# Designing a minibinder for a PD(D/E)XK endonuclease domain

The target is a PD(D/E)XK endonuclease domain-containing protein from Bacteroidales.

Target sequence: MDKFDELELNGRKLLESFLIQVGATNLHPTEDKFAPVDYYFTYNDKKVVAEIKVRDIKYEGYDTHLMEVSKYKSLVKDKKDSQSDTAYYINFFTDGTKVNAYWYSTNTVRNFGTIDYKYCPTTTAADNGNYYKKVIMIPSNKAQRFTLVNGEWSKSINNDYL

Starting minibinder, 79 residues: MLSEEEIEELIELGRKILKNKNVFKEMSKSERKKFAKGLRMLDSYYFYYGDDDEEEEGEEVEDFLYFLLEQFGYSEIAN

Predicted complex (target, then binder):
Amino acid sequence: MDKFDELELNGRKLLESFLIQVGATNLHPTEDKFAPVDYYFTYNDKKVVAEIKVRDIKYEGYDTHLMEVSKYKSLVKDKKDSQSDTAYYINFFTDGTKVNAYWYSTNTVRNFGTIDYKYCPTTTAADNGNYYKKVIMIPSNKAQRFTLVNGEWSKSINNDYL
Amino acid sequence: MLSEEEIEELIELGRKILKNKNVFKEMSKSERKKFAKGLRMLDSYYFYYGDDDEEEEGEEVEDFLYFLLEQFGYSEIAN
């Protein structure tokens, strides 16, 4: 399990393993910590830009998954600026042995996401009391889903609510 | 779909409430819910579909929602 331990908290390495398995090309993880997005690649002759979030698996089971509106704006802008065909917001949920991936295109986010204002309990930047962050609540059943088990990605069959 | 007139009424009411929050307190529960729903519709519209020329309008609507949230609580803006 040492290999999975190394991949567990690094979303770019998780995405890279998926992309290698499916035969994607032109794999370009961003290295600048201030880059607007996390990854560029080509798949089936389509240019793709991606933003990645890694979360504890206990958060997978919610009816919606969160995307900060600032991240959505950055992703859409970068899709346009890089002339990419598709942009994805990808959540990786992990317990240290299994990884479940949820892929949301920016079109899916726009078509099904709802704007909300959520309290951010983990921020200490809310020095003056409550801190509400503007987010998009994306229905988790609208994701393209994949699971990583024993080093191999497969399409998730756990779409019970579809 | 909000008409241009409905949008103007929402903005004007939001501005009155910013100047005097008692305007909101004196509204019925039905009126508060209708107002918040209208603001949420505009917020979504400006966020997903607004032009660069509409950025200021979107920010003003966002300010109204944050004001309601901060002054009256999350329940007043929730769906």

The site has two neighbouring parts. Binder helix 3 lies against a largely hydrophobic patch formed by target V69, Y72, I115 and I136, with R110 at its edge. Binder helices 4 and 5 cover a strand surface carrying target D116, Y117, Y132 and K134.

All structures and outcomes here are computed predictions, and no affinity has been measured. Each design is made from and compared with the parent sequence, meaning the best one so far.

## The strand surface around target Y117

Problem: What happens with Y66E + I77M, in binder helices 4 and 5?

Solution: The predicted loss is large. In the parent sequence, Y66 lies against target Y117 and Y132 and hydrogen-bonds to the latter's backbone, while I77 touches target Y117. The new design cannot be placed reliably on the target, so contacts offer no explanation, and neither change can be blamed alone.

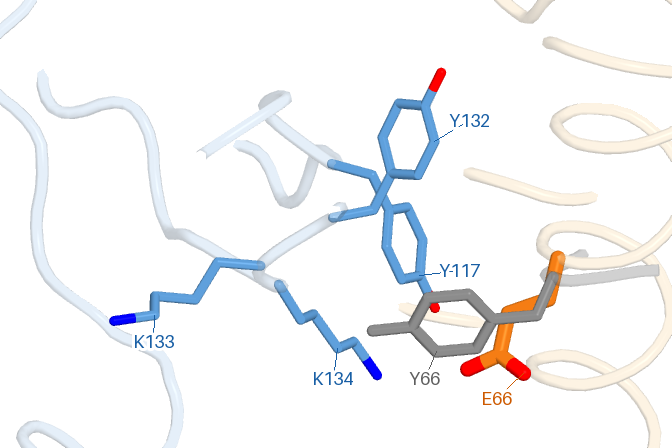
Y66E near target Y117, Y132 and K134, with the old side chain gray, the new one orange and target residues blue. In every panel, a dashed line is a polar contact in that particular model; only those that persist from model to model count as bonds in the text.

Problem: How does Y66F, which removes only a hydroxyl, fare?

Solution: The modelled interaction is about as strong as before. Phenylalanine keeps the contact with target Y117 and trades Y132 for K134. Binder D43 and L65 also lose their links to target Y117. The hydroxyl appears dispensable, but with no gain, Y66 stays.

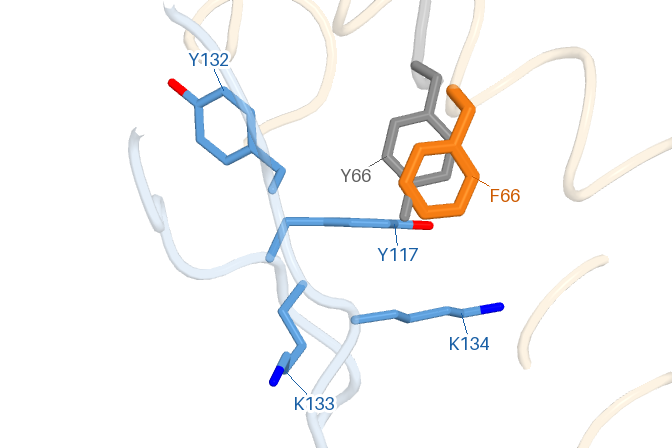
Y66F beside target Y117, Y132 and K134.

Problem: Does moving a side-chain branch with I77L matter?

Solution: Predicted binding is essentially unchanged, and I77 stays. Leucine loses steady contact with target Y117, and binder Y66 loses its hydrogen bond. A new salt bridge between binder R40 and target D116 may compensate.

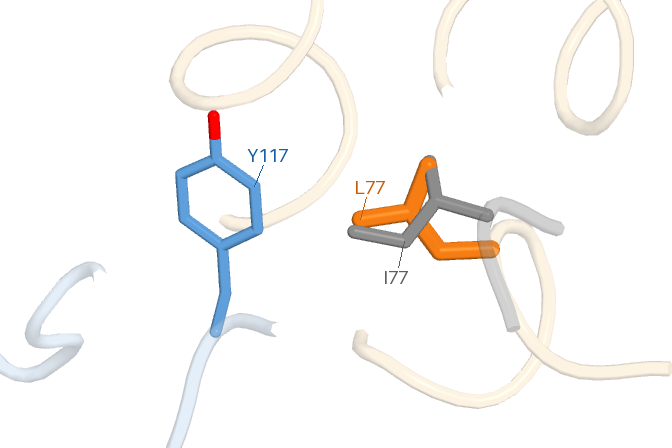
I77L next to target Y117.

## Helix 3 and the hydrophobic patch

Problem: What does F47V, replacing a ring in helix 3 with a small branched side chain, do?

Solution: The modelled interface improves greatly, and V47 enters the parent sequence. Phenylalanine touches target V69, Y72, K73, I115 and I136. Valine keeps V69, Y72 and I115, while binder Y48 now reaches target I136. The smaller residue may let the helix settle more comfortably against the patch.

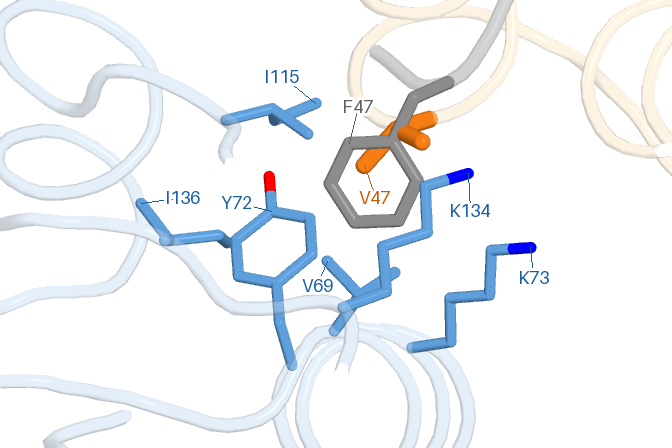
F47V among target V69, Y72, K73, I115 and I136.

Problem: How does a similar change next door, Y48I, turn out?

Solution: It is predicted to impair binding severely. Tyrosine spans target Y72, R110, I115 and I136 and hydrogen-bonds to the backbone of G113. Isoleucine retains only R110, probably because it is too short to fill the space.

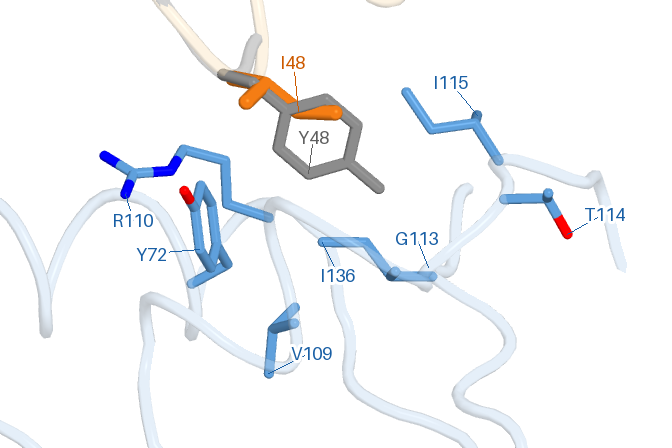
Y48I with target Y72, R110, G113, I115 and I136.

Problem: What follows from Y49R + L69A, in helices 3 and 4?

Solution: The modelled interaction gets much weaker. Arginine rests against target R110 as tyrosine does, but brings two positive charges together. Alanine gives up leucine's contact with target Y132. Repulsion, lost packing or both could be responsible.

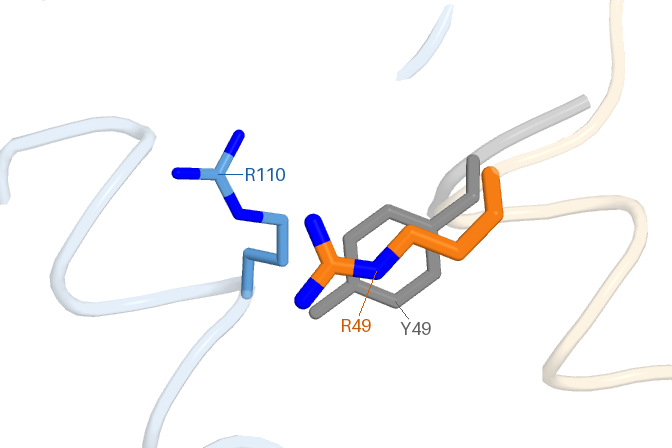
Y49R beside target R110.

## Around target Y117 and K134

Problem: What is the effect of removing the ring in helix 4 with Y66V?

Solution: There is no clear predicted gain or loss, so the parent sequence stands. Valine contacts target Y117 just as tyrosine does. Binder E62 gains a contact with that residue, while binder Y74 loses one with target Y132. A ring seems optional here.

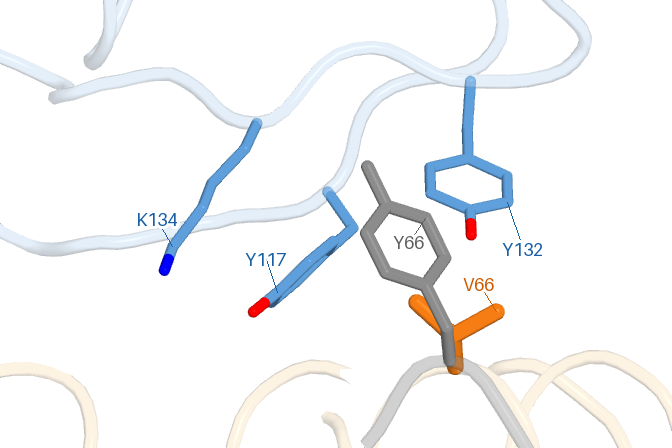
Y66V near target Y117, Y132 and K134.

Problem: How does D43L, exchanging an acid in helix 3 for a hydrophobic residue, compare?

Solution: It brings a large predicted loss. Leucine gains packing against target Y117 but cannot make aspartate's salt bridge to target K134. The charge pair is apparently worth more than the added nonpolar contact.

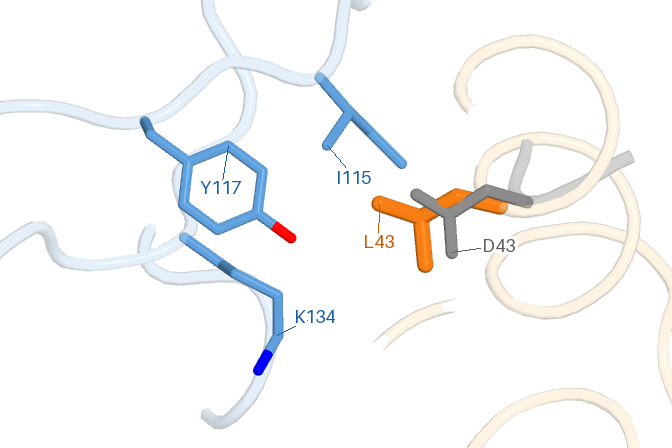
D43L with target I115, Y117 and K134.

## The patch beside target G113

Problem: What happens when Y48F takes the hydroxyl off this helix 3 ring?

Solution: The change is predicted to improve binding and is carried forward. The hydrogen bond to target G113 disappears, but the ring keeps target Y72, R110, I115 and I136 and adds packing against V109 and G113. A partly buried hydroxyl must shed water, a cost its hydrogen bond may not repay here.

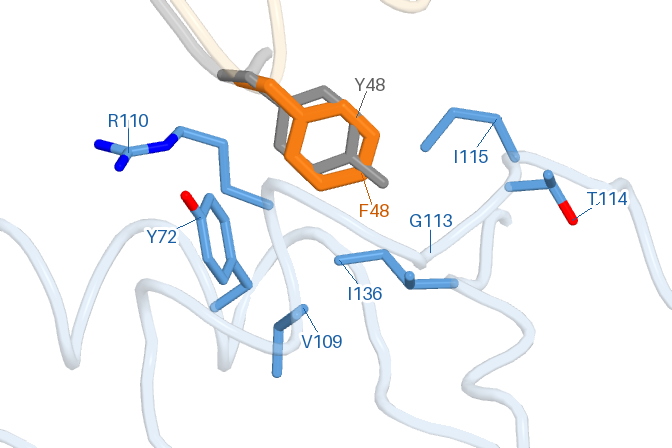
Y48F among target Y72, V109, R110, G113, I115 and I136.

## Along helices 4 and 5

Problem: Does reversing a charge in helix 4 with E57K make a difference?

Solution: The prediction hardly moves, and E57 stays. Neither glutamate nor lysine has a lasting contact with the target, which probably explains the indifference.

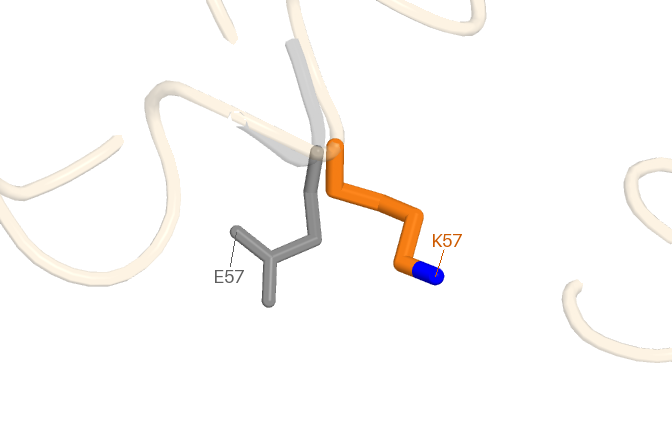
E57K, with no target residue close enough to be drawn.

Problem: And what about introducing a charge further along, with L69E?

Solution: The modelled interface deteriorates sharply. Leucine sits against target Y132, whereas glutamate only grazes it, and binder Y66 loses its hydrogen bond to that residue's backbone. A carboxylate is likely a poor partner for this aromatic surface.

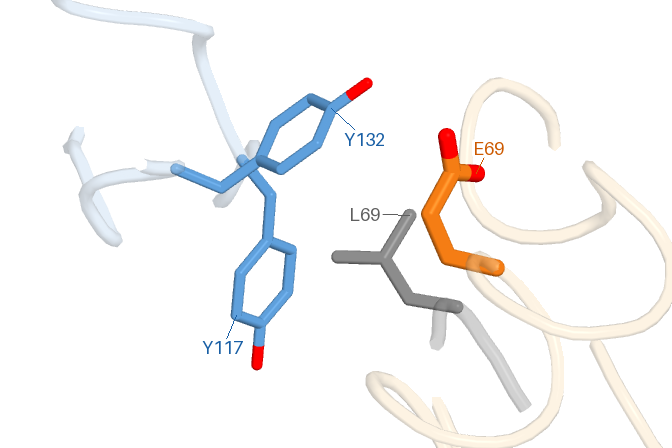
L69E near target Y117 and Y132.

Problem: Where does Y74R, in helix 5, rank?

Solution: This is a predicted loss. Tyrosine hydrogen-bonds to target D116 and touches Y117 and Y132. Arginine forms a salt bridge with target D116 and a hydrogen bond to the Y117 backbone, but gives up the aromatic packing and approaches the positive target K118. Those costs may outweigh the new bonds.

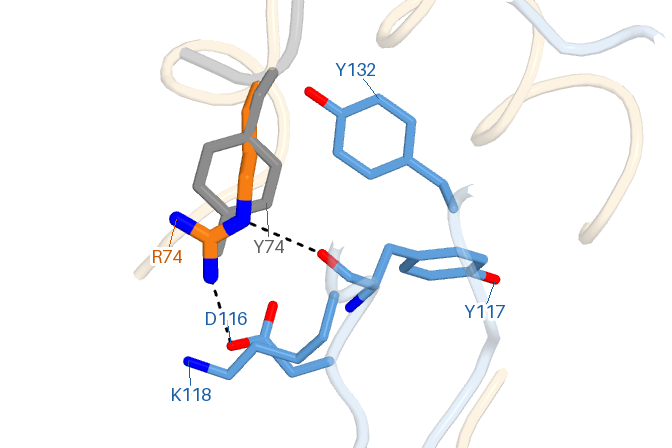
Y74R with target D116, Y117, K118 and Y132.

## Helix 3 around target I115

Problem: How does leucine compare with phenylalanine in F48L?

Solution: The modelled interaction gets weaker. Leucine keeps much of the patch and makes a backbone hydrogen bond to target Y72, but misses V109 and G113. Binder D43, V47 and L65 also lose contacts, although binder Y66 reaches target N128. Together with Y48I, this suggests that the space suits a flat ring.

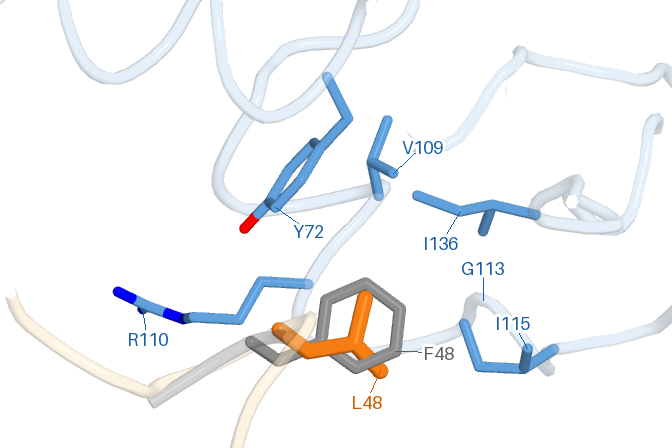
F48L among target Y72, V109, R110, G113, I115 and I136.

Problem: What does lengthening the acid with D43E do?

Solution: It is predicted to impair binding. Glutamate preserves the hydrogen bond to target Y117 and the salt bridge to K134, and adds packing against I115 and Y117. Binder L65 loses target Y117, while binder Y74 gains packing against target D116. These contacts do not readily explain the loss.

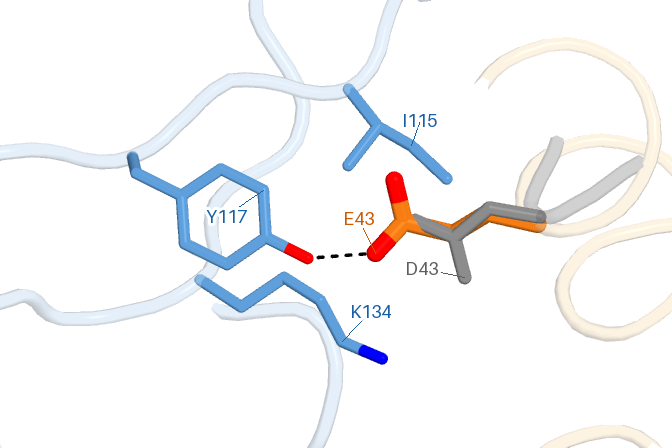
D43E beside target I115, Y117 and K134.

## The helices facing the target strands

Problem: What comes of L65I + A78M, in helices 4 and 5?

Solution: The modelled interaction gets stronger, and both changes join the parent sequence. Isoleucine keeps leucine's contact with target Y117. Methionine, unlike alanine, reaches that ring too, as binder I77 leaves it. Binder E62 and Y66 gain packing against target K134 and Y132, respectively. A snugger fit over the strands is plausible, but neither change can be credited alone.

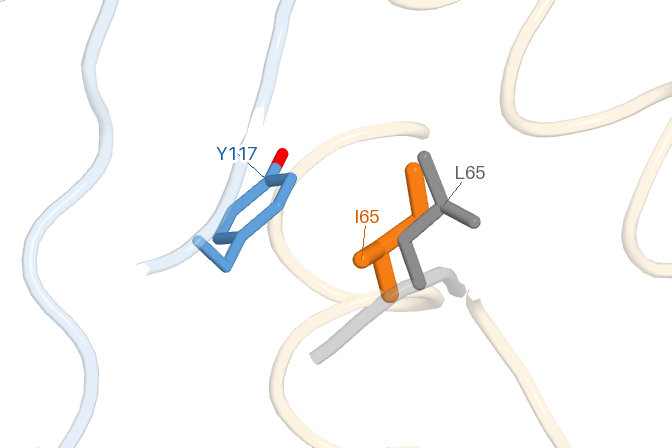
L65I next to target Y117.

Problem: How does the design respond to E62L in helix 4?

Solution: A large predicted loss follows. Leucine still lies against target K134, but the salt bridge is gone. Binder Y66 also loses target Y117, and binder Y74 loses target Y132. As with D43L, the lysine seems to need an acidic partner.

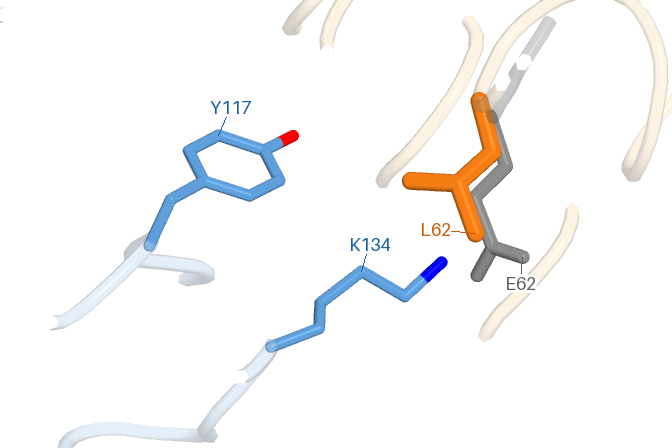
E62L with target Y117 and K134.

Problem: What does a positive charge in the same helix, Y66R, bring?

Solution: Predicted binding stays about level, and Y66 is kept. Arginine preserves the contact with target Y117 and the hydrogen bond to the Y132 backbone. It loses packing against target N130 and Y132, apparently at little cost.

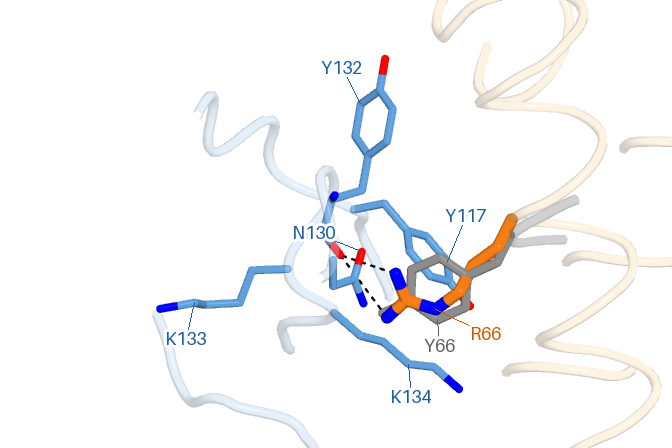
Y66R near target Y117, N130 and Y132.

## What the target wants from a binder

The best design carries F47V + Y48F + L65I + A78M. It shows a large predicted gain over the start, and its interface is modelled with confidence.

Final sequence: MLSEEEIEELIELGRKILKNKNVFKEMSKSERKKFAKGLRMLDSYYVFYGDDDEEEEGEEVEDFIYFLLEQFGYSEIMN

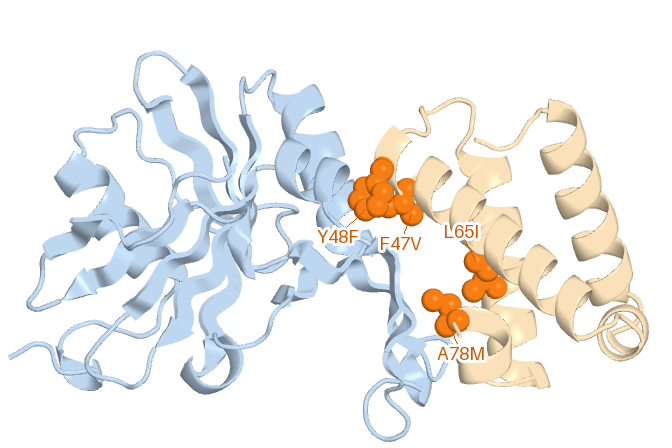
The final complex, with the target pale blue, the binder pale orange and side chains that differ from the start as orange spheres.

On the hydrophobic patch, the predictions favor a small valine at binder position 47 beside an aromatic ring at 48. Phenylalanine ranks above tyrosine at 48, and both leucine and isoleucine are setbacks there.

On the strands, they favor two acids, binder D43 and E62, paired with target K134, with the shorter aspartate preferred at 43. They also favor nonpolar cover for target Y117 and Y132 from binder I65, L69 and M78, plus binder Y74 against target D116. Binder position 66 is permissive, accepting phenylalanine, valine or arginine in place of tyrosine.

The predictions argue against replacing either acid with leucine, putting glutamate at binder position 69, or putting arginine at 74 near target K118. Arginine at binder position 49 and glutamate at 66 are also suspect, although each is seen only alongside another change.